The starting design is a 77-residue minibinder that lays two helices against a largely helical surface of FlgN from Paraperlucidibaca.

Target: MSLRDPALWLNELSELSGRFKDLLERELAHLSNWPVLNLPDFAQAKTQLSRQLECLESERVQWLSSQGQRERGRLAMREALHALPNGSQLLHVWEHAVSVLKACQPLNQQAGLSISLLGQQTRRSLDILTGNAALPATYGKQGQQSGGYLRGSLGQA

Starting design: MDFKEIKKEFMKSLKELKKLKEEVKKRLKEKEIDEEIRSELIKLLRRLDELISYAKAIGEVFPRAFPYYEDDDDDDD

Structure prediction before any mutation:
Amino acid sequence: MSLRDPALWLNELSELSGRFKDLLERELAHLSNWPVLNLPDFAQAKTQLSRQLECLESERVQWLSSQGQRERGRLAMREALHALPNGSQLLHVWEHAVSVLKACQPLNQQAGLSISLLGQQTRRSLDILTGNAALPATYGKQGQQSGGYLRGSLGQA
Amino acid sequence: MDFKEIKKEFMKSLKELKKLKEEVKKRLKEKEIDEEIRSELIKLLRRLDELISYAKAIGEVFPRAFPYYEDDDDDDD
Repeated sequence: MSLRDPALWLNELSELSGRFKDLLERELAHLSNWPVLNLPDFAQAKTQLSRQLECLESERVQWLSSQGQRERGRLAMREALHALPNGSQLLHVWEHAVSVLKACQPLNQQAGLSISLLGQQTRRSLDILTGNAALPATYGKQGQQSGGYLRGSLGQA
Repeated sequence: MDFKEIKKEFMKSLKELKKLKEEVKKRLKEKEIDEEIRSELIKLLRRLDELISYAKAIGEVFPRAFPYYEDDDDDDD
């Protein structure tokens, strides 16, 4: 049961929450400029940061328990931190990090909605590729015969 | 819209992405598929794999990276 000084894991929480918000903001900028670029990199980075944040949450819960707190909420944090000489400063650090993480929620939700929209675009592409037999044959003929002559021949009026 | 409704809509979207992936895989197994269409379907499959992996990461973030969601102060009825 190795517990760090709360200043250490609270400072780390503050840094990681800021990095997470920055990551989410950069992600939304990329999602707004279709096509899907570097999504595996963003997914990996989000997963790594979320696991680090989870580890800090586990550490926070363990520390609260060591201070006699059975609850995990803001009240428990205030009471446990106020027992420390620098408790007021540490409480502000924690409350700010929570505020940053709360701001991340709508950003992450917007990323999820963007993924749903990209899925709808993928559905339309699939329907075009499989629901239009003329598209495969016509595209293949034009590509095989001329190489650069595609839609003009298909739409021959 | 509260967080429970947003989570429900997100899980519905993930289910639809997985269903779409299976449809693309089914089409890729058809024997009479033009090679250019096969190439485009492979691109769609890769896009879907990226979207599904990404959606899972977002889903894992909701309950883990936002501990105040699971805080008794907000959820204690």

The binder's first helix runs along the target from Q109 to T130. Its second rests L44, L48 and L51 on the target's I115 to L129 stretch, and hydrogen-bonds to target E27 through Y54. Every structure and outcome here is computed, and none comes from a binding experiment.

Problem: Does L41F/E50R make the binder stronger, weaker or no different?

Solution: No different, by prediction. The larger F41 reaches beyond target L129 to L126 and T130, but R50 gives up the glutamate's contact with target P40. Gains and losses may cancel, and the starting design remains the current lead.

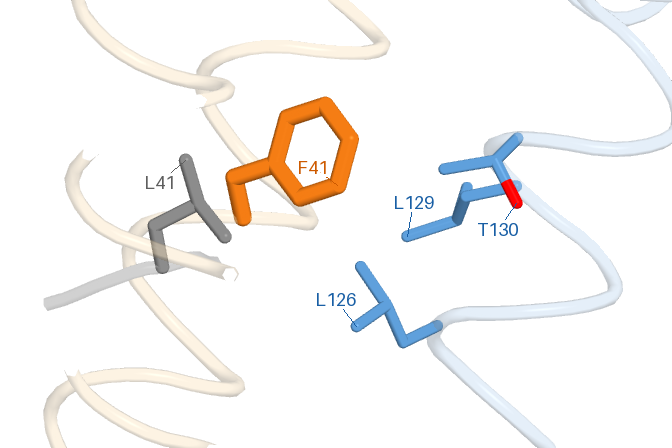
L41F near target L126, L129 and T130, with the old side chain gray, the new one orange and target residues blue. Dashes in these pictures mark polar contacts in a single prediction; some don't hold up in repeat predictions, and the text doesn't count them.

Problem: True or false: would L20Q/Y68F outperform the current lead?

Solution: True, and by a wide predicted margin. Where L20 only leaned on target T122 and R123, Q20 also hydrogen-bonds to T122 and the backbone of G119 and R123. F68 keeps target L101 and trades V98 for K102, while binder R47 gains a hydrogen bond to target V36's backbone. Glutamine's amide plausibly suits its polar surroundings, though the replacements share the credit. This variant becomes the current lead.

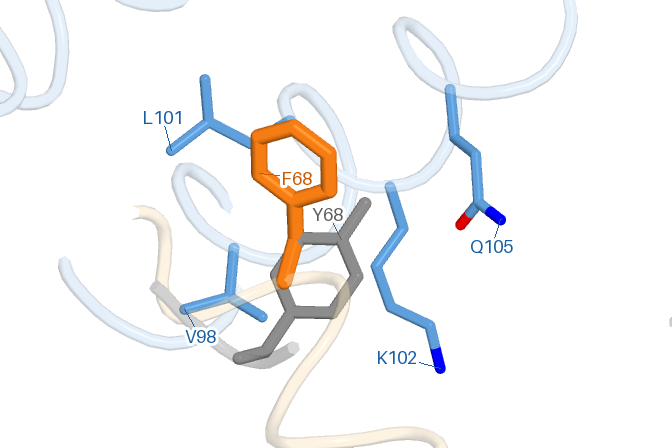
Y68F with target V98, L101, K102 and Q105.

Problem: Should I prioritize R47I/L51I/Y69K?

Solution: No, predicted binding falls. I47 touches target W34 but has no polar side chain to bond with V36's backbone. I51 adds target I115, K69 loses the tyrosine's contact with target Q105, and the binder shifts position.

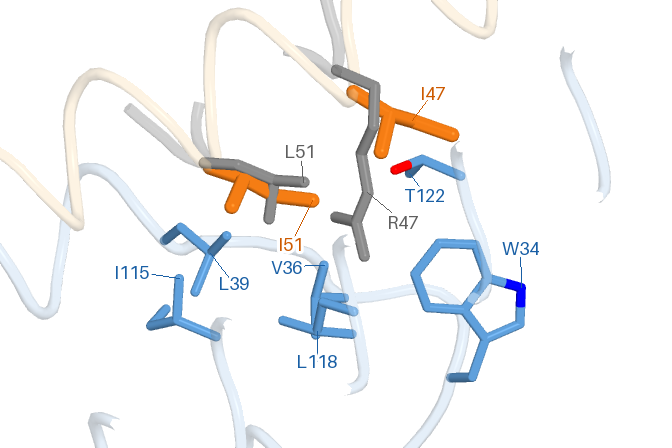
L51I and R47I with target W34, V36, L39, I115, L118 and T122.

Problem: Does R47I/L51I/D71I affect binding?

Solution: It seems to: modelled binding weakens. I51 stays on target L118 and I71 finds target W94, but the bonds from binder 47 to target V36 and from binder I58's backbone to target N108 disappear. The added nonpolar contact apparently cannot compensate.

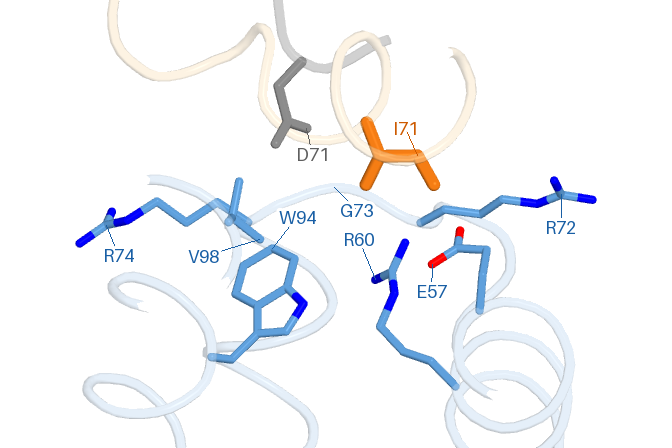
D71I with target E57, R60, R72, G73, R74, W94 and V98.

Problem: Is Q20R/I58V tolerated without loss of affinity?

Solution: No, predicted affinity drops sharply. R20 retains much of the glutamine's bonding, but loses the bond to target R123's backbone and brings a positive charge close to that arginine. The shorter V58 lets go of target A111 and G112. Repulsion, looser packing or both could be responsible.

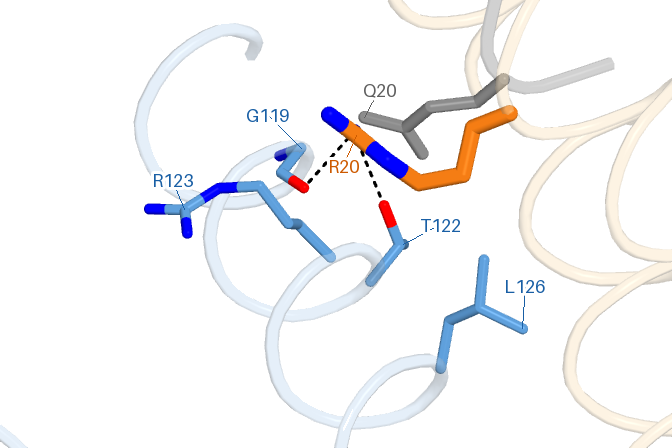
Q20R with target G119, T122, R123 and L126.

Problem: Is E36Q/L51I/D75E a stronger binder, a weaker one or unchanged?

Solution: Stronger, the prediction says. Neutral Q36 settles against target L154, where the glutamate had no lasting contact, perhaps because an uncharged group sits more easily beside leucine. I51 keeps target L118, and position 75 stays off the target. No replacement is tested alone, but all three carry forward into the current lead.

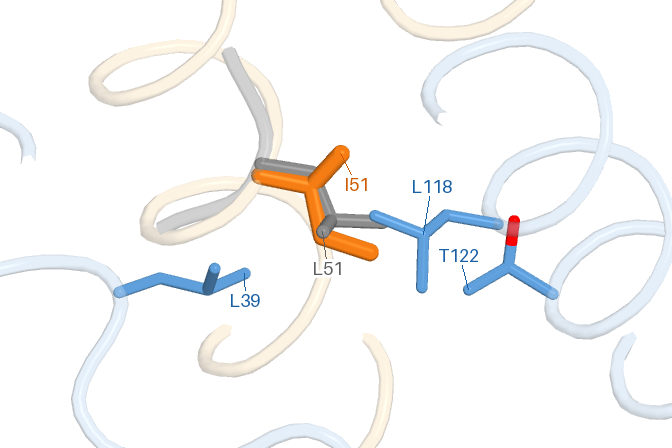
L51I with target L39, L118 and T122.

Problem: Is it true that I37L/R47I/E70I would beat the current lead?

Solution: No, it is expected to fall far behind. L37 holds target L129 but loses L154, I47 forfeits the bond to target V36, and position 70 makes no stable contact before or after. The binder moves, and its F3 and S13 lose contacts along the first helix.

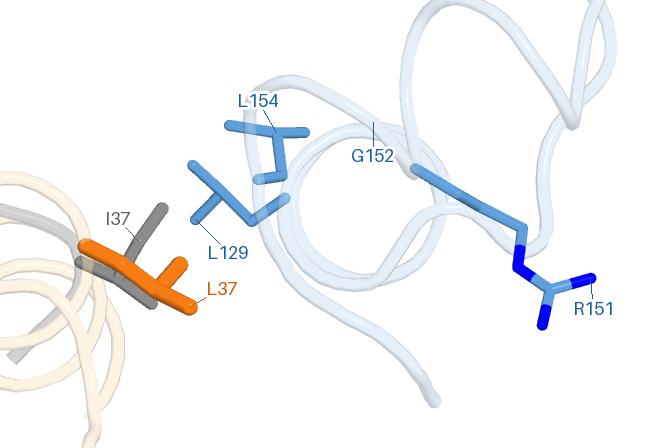
I37L with target L129, R151, G152 and L154.

Problem: Does I37L/E40D/R47I deserve priority?

Solution: No, computed binding declines. D40 preserves the contact with target L129, L37 exchanges target L154 for Y139, and I47 only grazes target T122 as the binder shifts. R47I recurs in weaker variants, which suggests that the arginine's bond to target V36 matters.

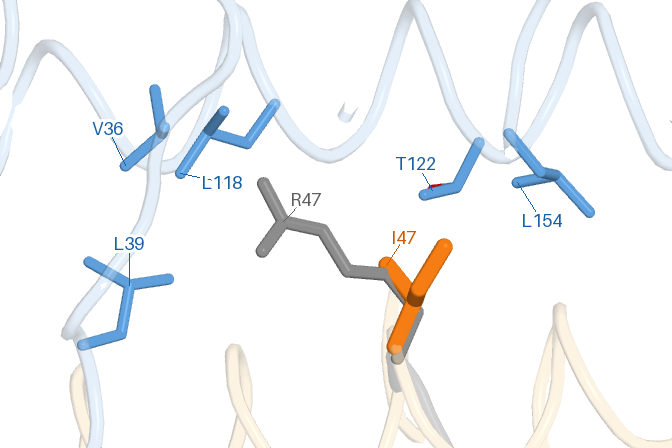
R47I with target V36, L39, L118, T122 and L154.

Problem: Does F10T/I51F/E70W change how well the binder binds?

Solution: It appears to: predicted binding is much weaker. F10 covered target G112 and I115, while the small T10 holds neither. F51 spreads from target L118 to L39 and T122, W70 finds no partner, and the binder is displaced. Glycine leaves room on a helix surface that a ring may fill better than threonine can.

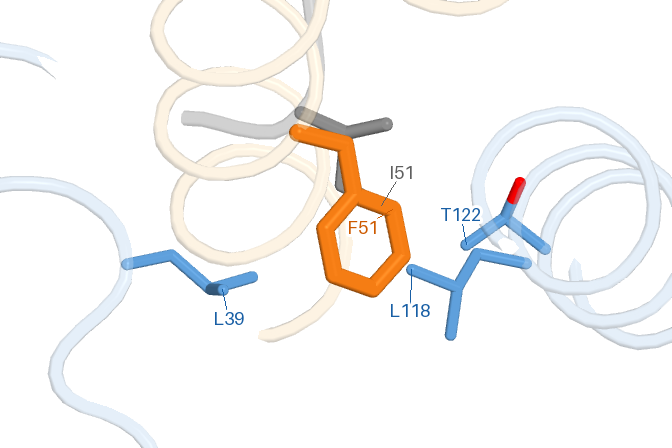
I51F with target L39, L118 and T122.

Problem: Can the binder take I6V/S53E without losing affinity?

Solution: Yes, predicted affinity is essentially unchanged. V6 keeps target Q109 and adds L113, while E53, like the serine, only brushes target A43. Both positions seem to have some latitude, and the current lead stays.

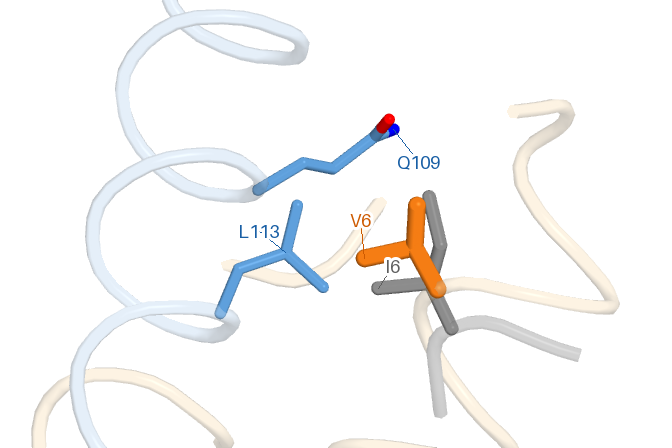
I6V with target Q109 and L113.

Problem: Where does F10D/L17R/R27Q belong: stronger, weaker or no change?

Solution: Much weaker, by prediction. D10 abandons target G112 and I115, a nonpolar patch poorly suited to a carboxylate. R17 rests on target G119, which the leucine only skimmed, and Q27 keeps target T130. The binding position changes, and binder F3 and S13 again lose contacts.

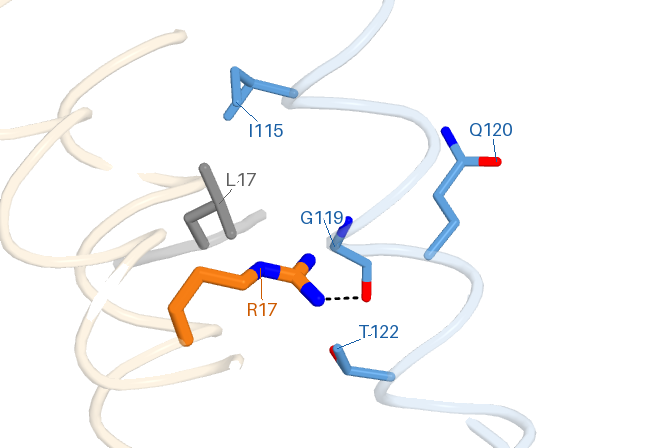
L17R with target I115, G119, Q120 and T122.

Problem: True or false: would E23W/L48F/I58L improve on the current lead?

Solution: False, it is predicted to do far worse, and the model cannot place it reliably. Tryptophan cannot recreate E23's salt bridge to target R123. The other replacements alter side chains that sat on target T122 and around A111 and I115. Without a trustworthy structure, the cause remains open.

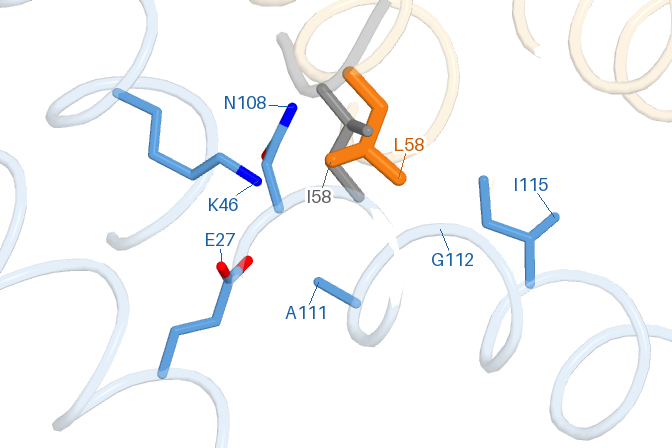
I58L with target E27, K46, N108, A111, G112 and I115.

Problem: Should L48H/I58T/F62Y go to the front of the queue?

Solution: There is no particular reason, since modelled binding is about the same. H48 stays on target T122. T58 loses target A111 and G112 but hydrogen-bonds to K46, while Y62 bonds to target N108 and the backbone of Q109. Polar bonds may offset the lost packing, and the current lead is kept.

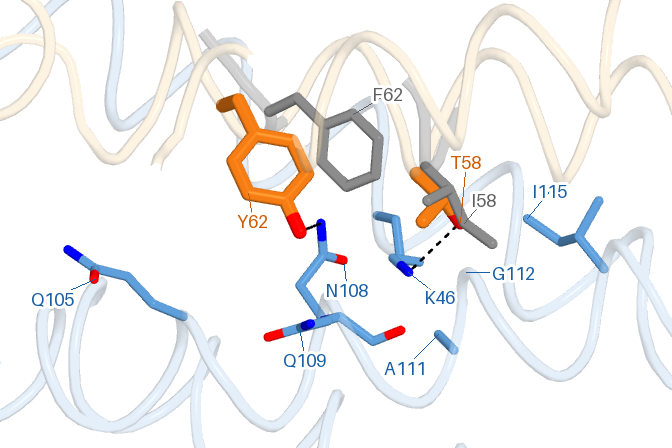
I58T and F62Y with target K46, Q105, N108, Q109, A111, G112 and I115.

Problem: Does F10I/F66A have any effect on binding?

Solution: It seems to: computed binding weakens greatly. I10 keeps target I115 but misses G112, A66 loses the ring's contact with target Q105, and the binder repositions. Staying nonpolar may not be enough when the side chains shrink.

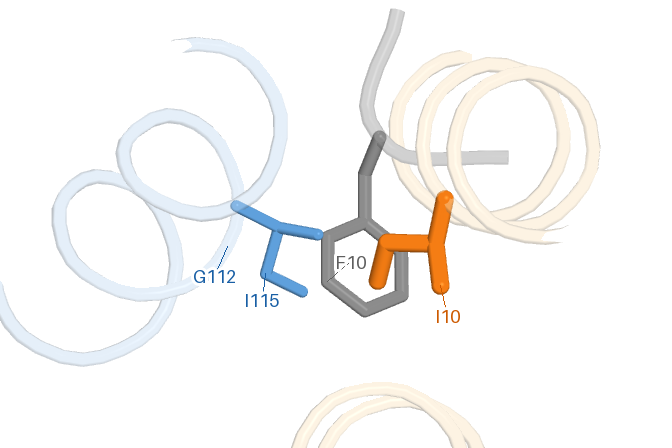
F10I with target G112 and I115.

Problem: Is affinity preserved with F10R/R47L?

Solution: No, the predicted loss is large. R10 only skims target N108 and G112, giving up I115. L47 touches target W34 and T122 in place of the bond to V36, and the binder shifts. Each site probably gets the wrong chemistry: charge on a nonpolar patch, and hydrocarbon where a hydrogen bond was.

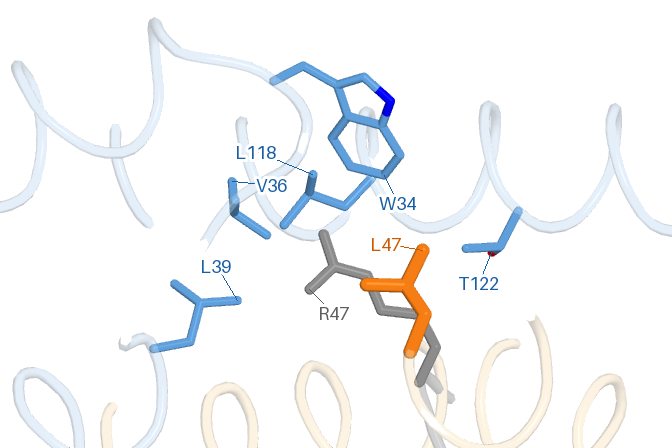
R47L with target W34, V36, L39, L118 and T122.

Problem: Does Q36K/I58E/Y69D bind more strongly, more weakly or the same?

Solution: Far more weakly, the model predicts. K36 leaves target L154. E58 forms a salt bridge with target K46 but sits near the like-charged E27. D69 loses the tyrosine's contacts with target L13, E57, R60, V98 and L101, and the binder moves. The salt bridge apparently cannot repay those costs.

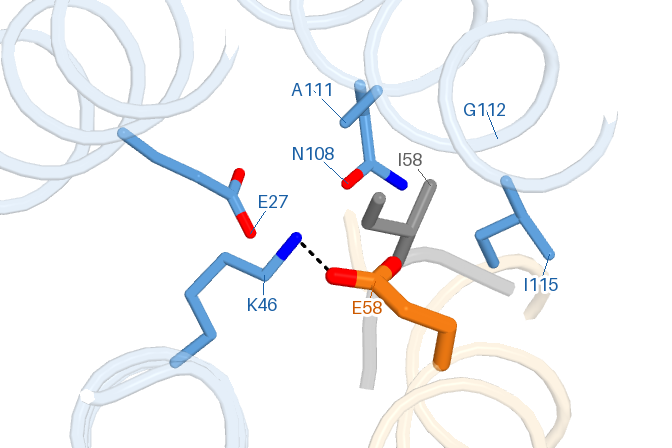
I58E with target E27, K46, N108, A111, G112 and I115.

The best design overall carries L20Q/E36Q/L51I/Y68F/D75E. It is predicted to bind far better than the starting design, with a confidently modelled interface.

Final design: MDFKEIKKEFMKSLKELKKQKEEVKKRLKEKEIDEQIRSELIKLLRRLDEIISYAKAIGEVFPRAFPFYEDDDDEDD

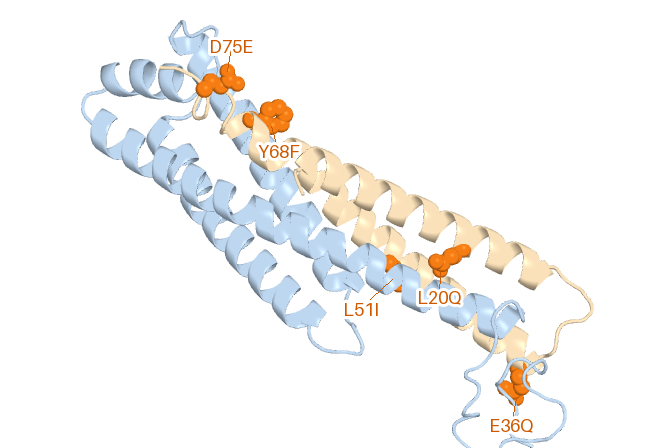
The final complex, with the target pale blue, the binder pale orange and side chains that differ from the start as orange spheres.

What does this target want? Because replacements always came in groups, the answer is an inference. The predictions favor nonpolar cover along the target's G112 to L129 stretch, from binder F10, I37, L44 and I51. Every variant that replaces F10 fares far worse. They also favor hydrogen-bonding side chains at particular sites: binder Q20 beside target G119, T122 and R123, and binder R47 reaching target V36's backbone. The best design retains E23 against target R123 and Y54 against target E27, and sets a neutral Q36 on target L154.

Binder 58 suits isoleucine, although threonine holds level in a variant with new hydrogen bonds. Rings at binder 66 and 69, covering target Q105 and the patch around V98 and L101, look worth keeping, while positions 6 and 53 seem more forgiving. The predictions argue against small or charged residues at binder 10, nonpolar ones at 47, and like charges beside target R123 or E27.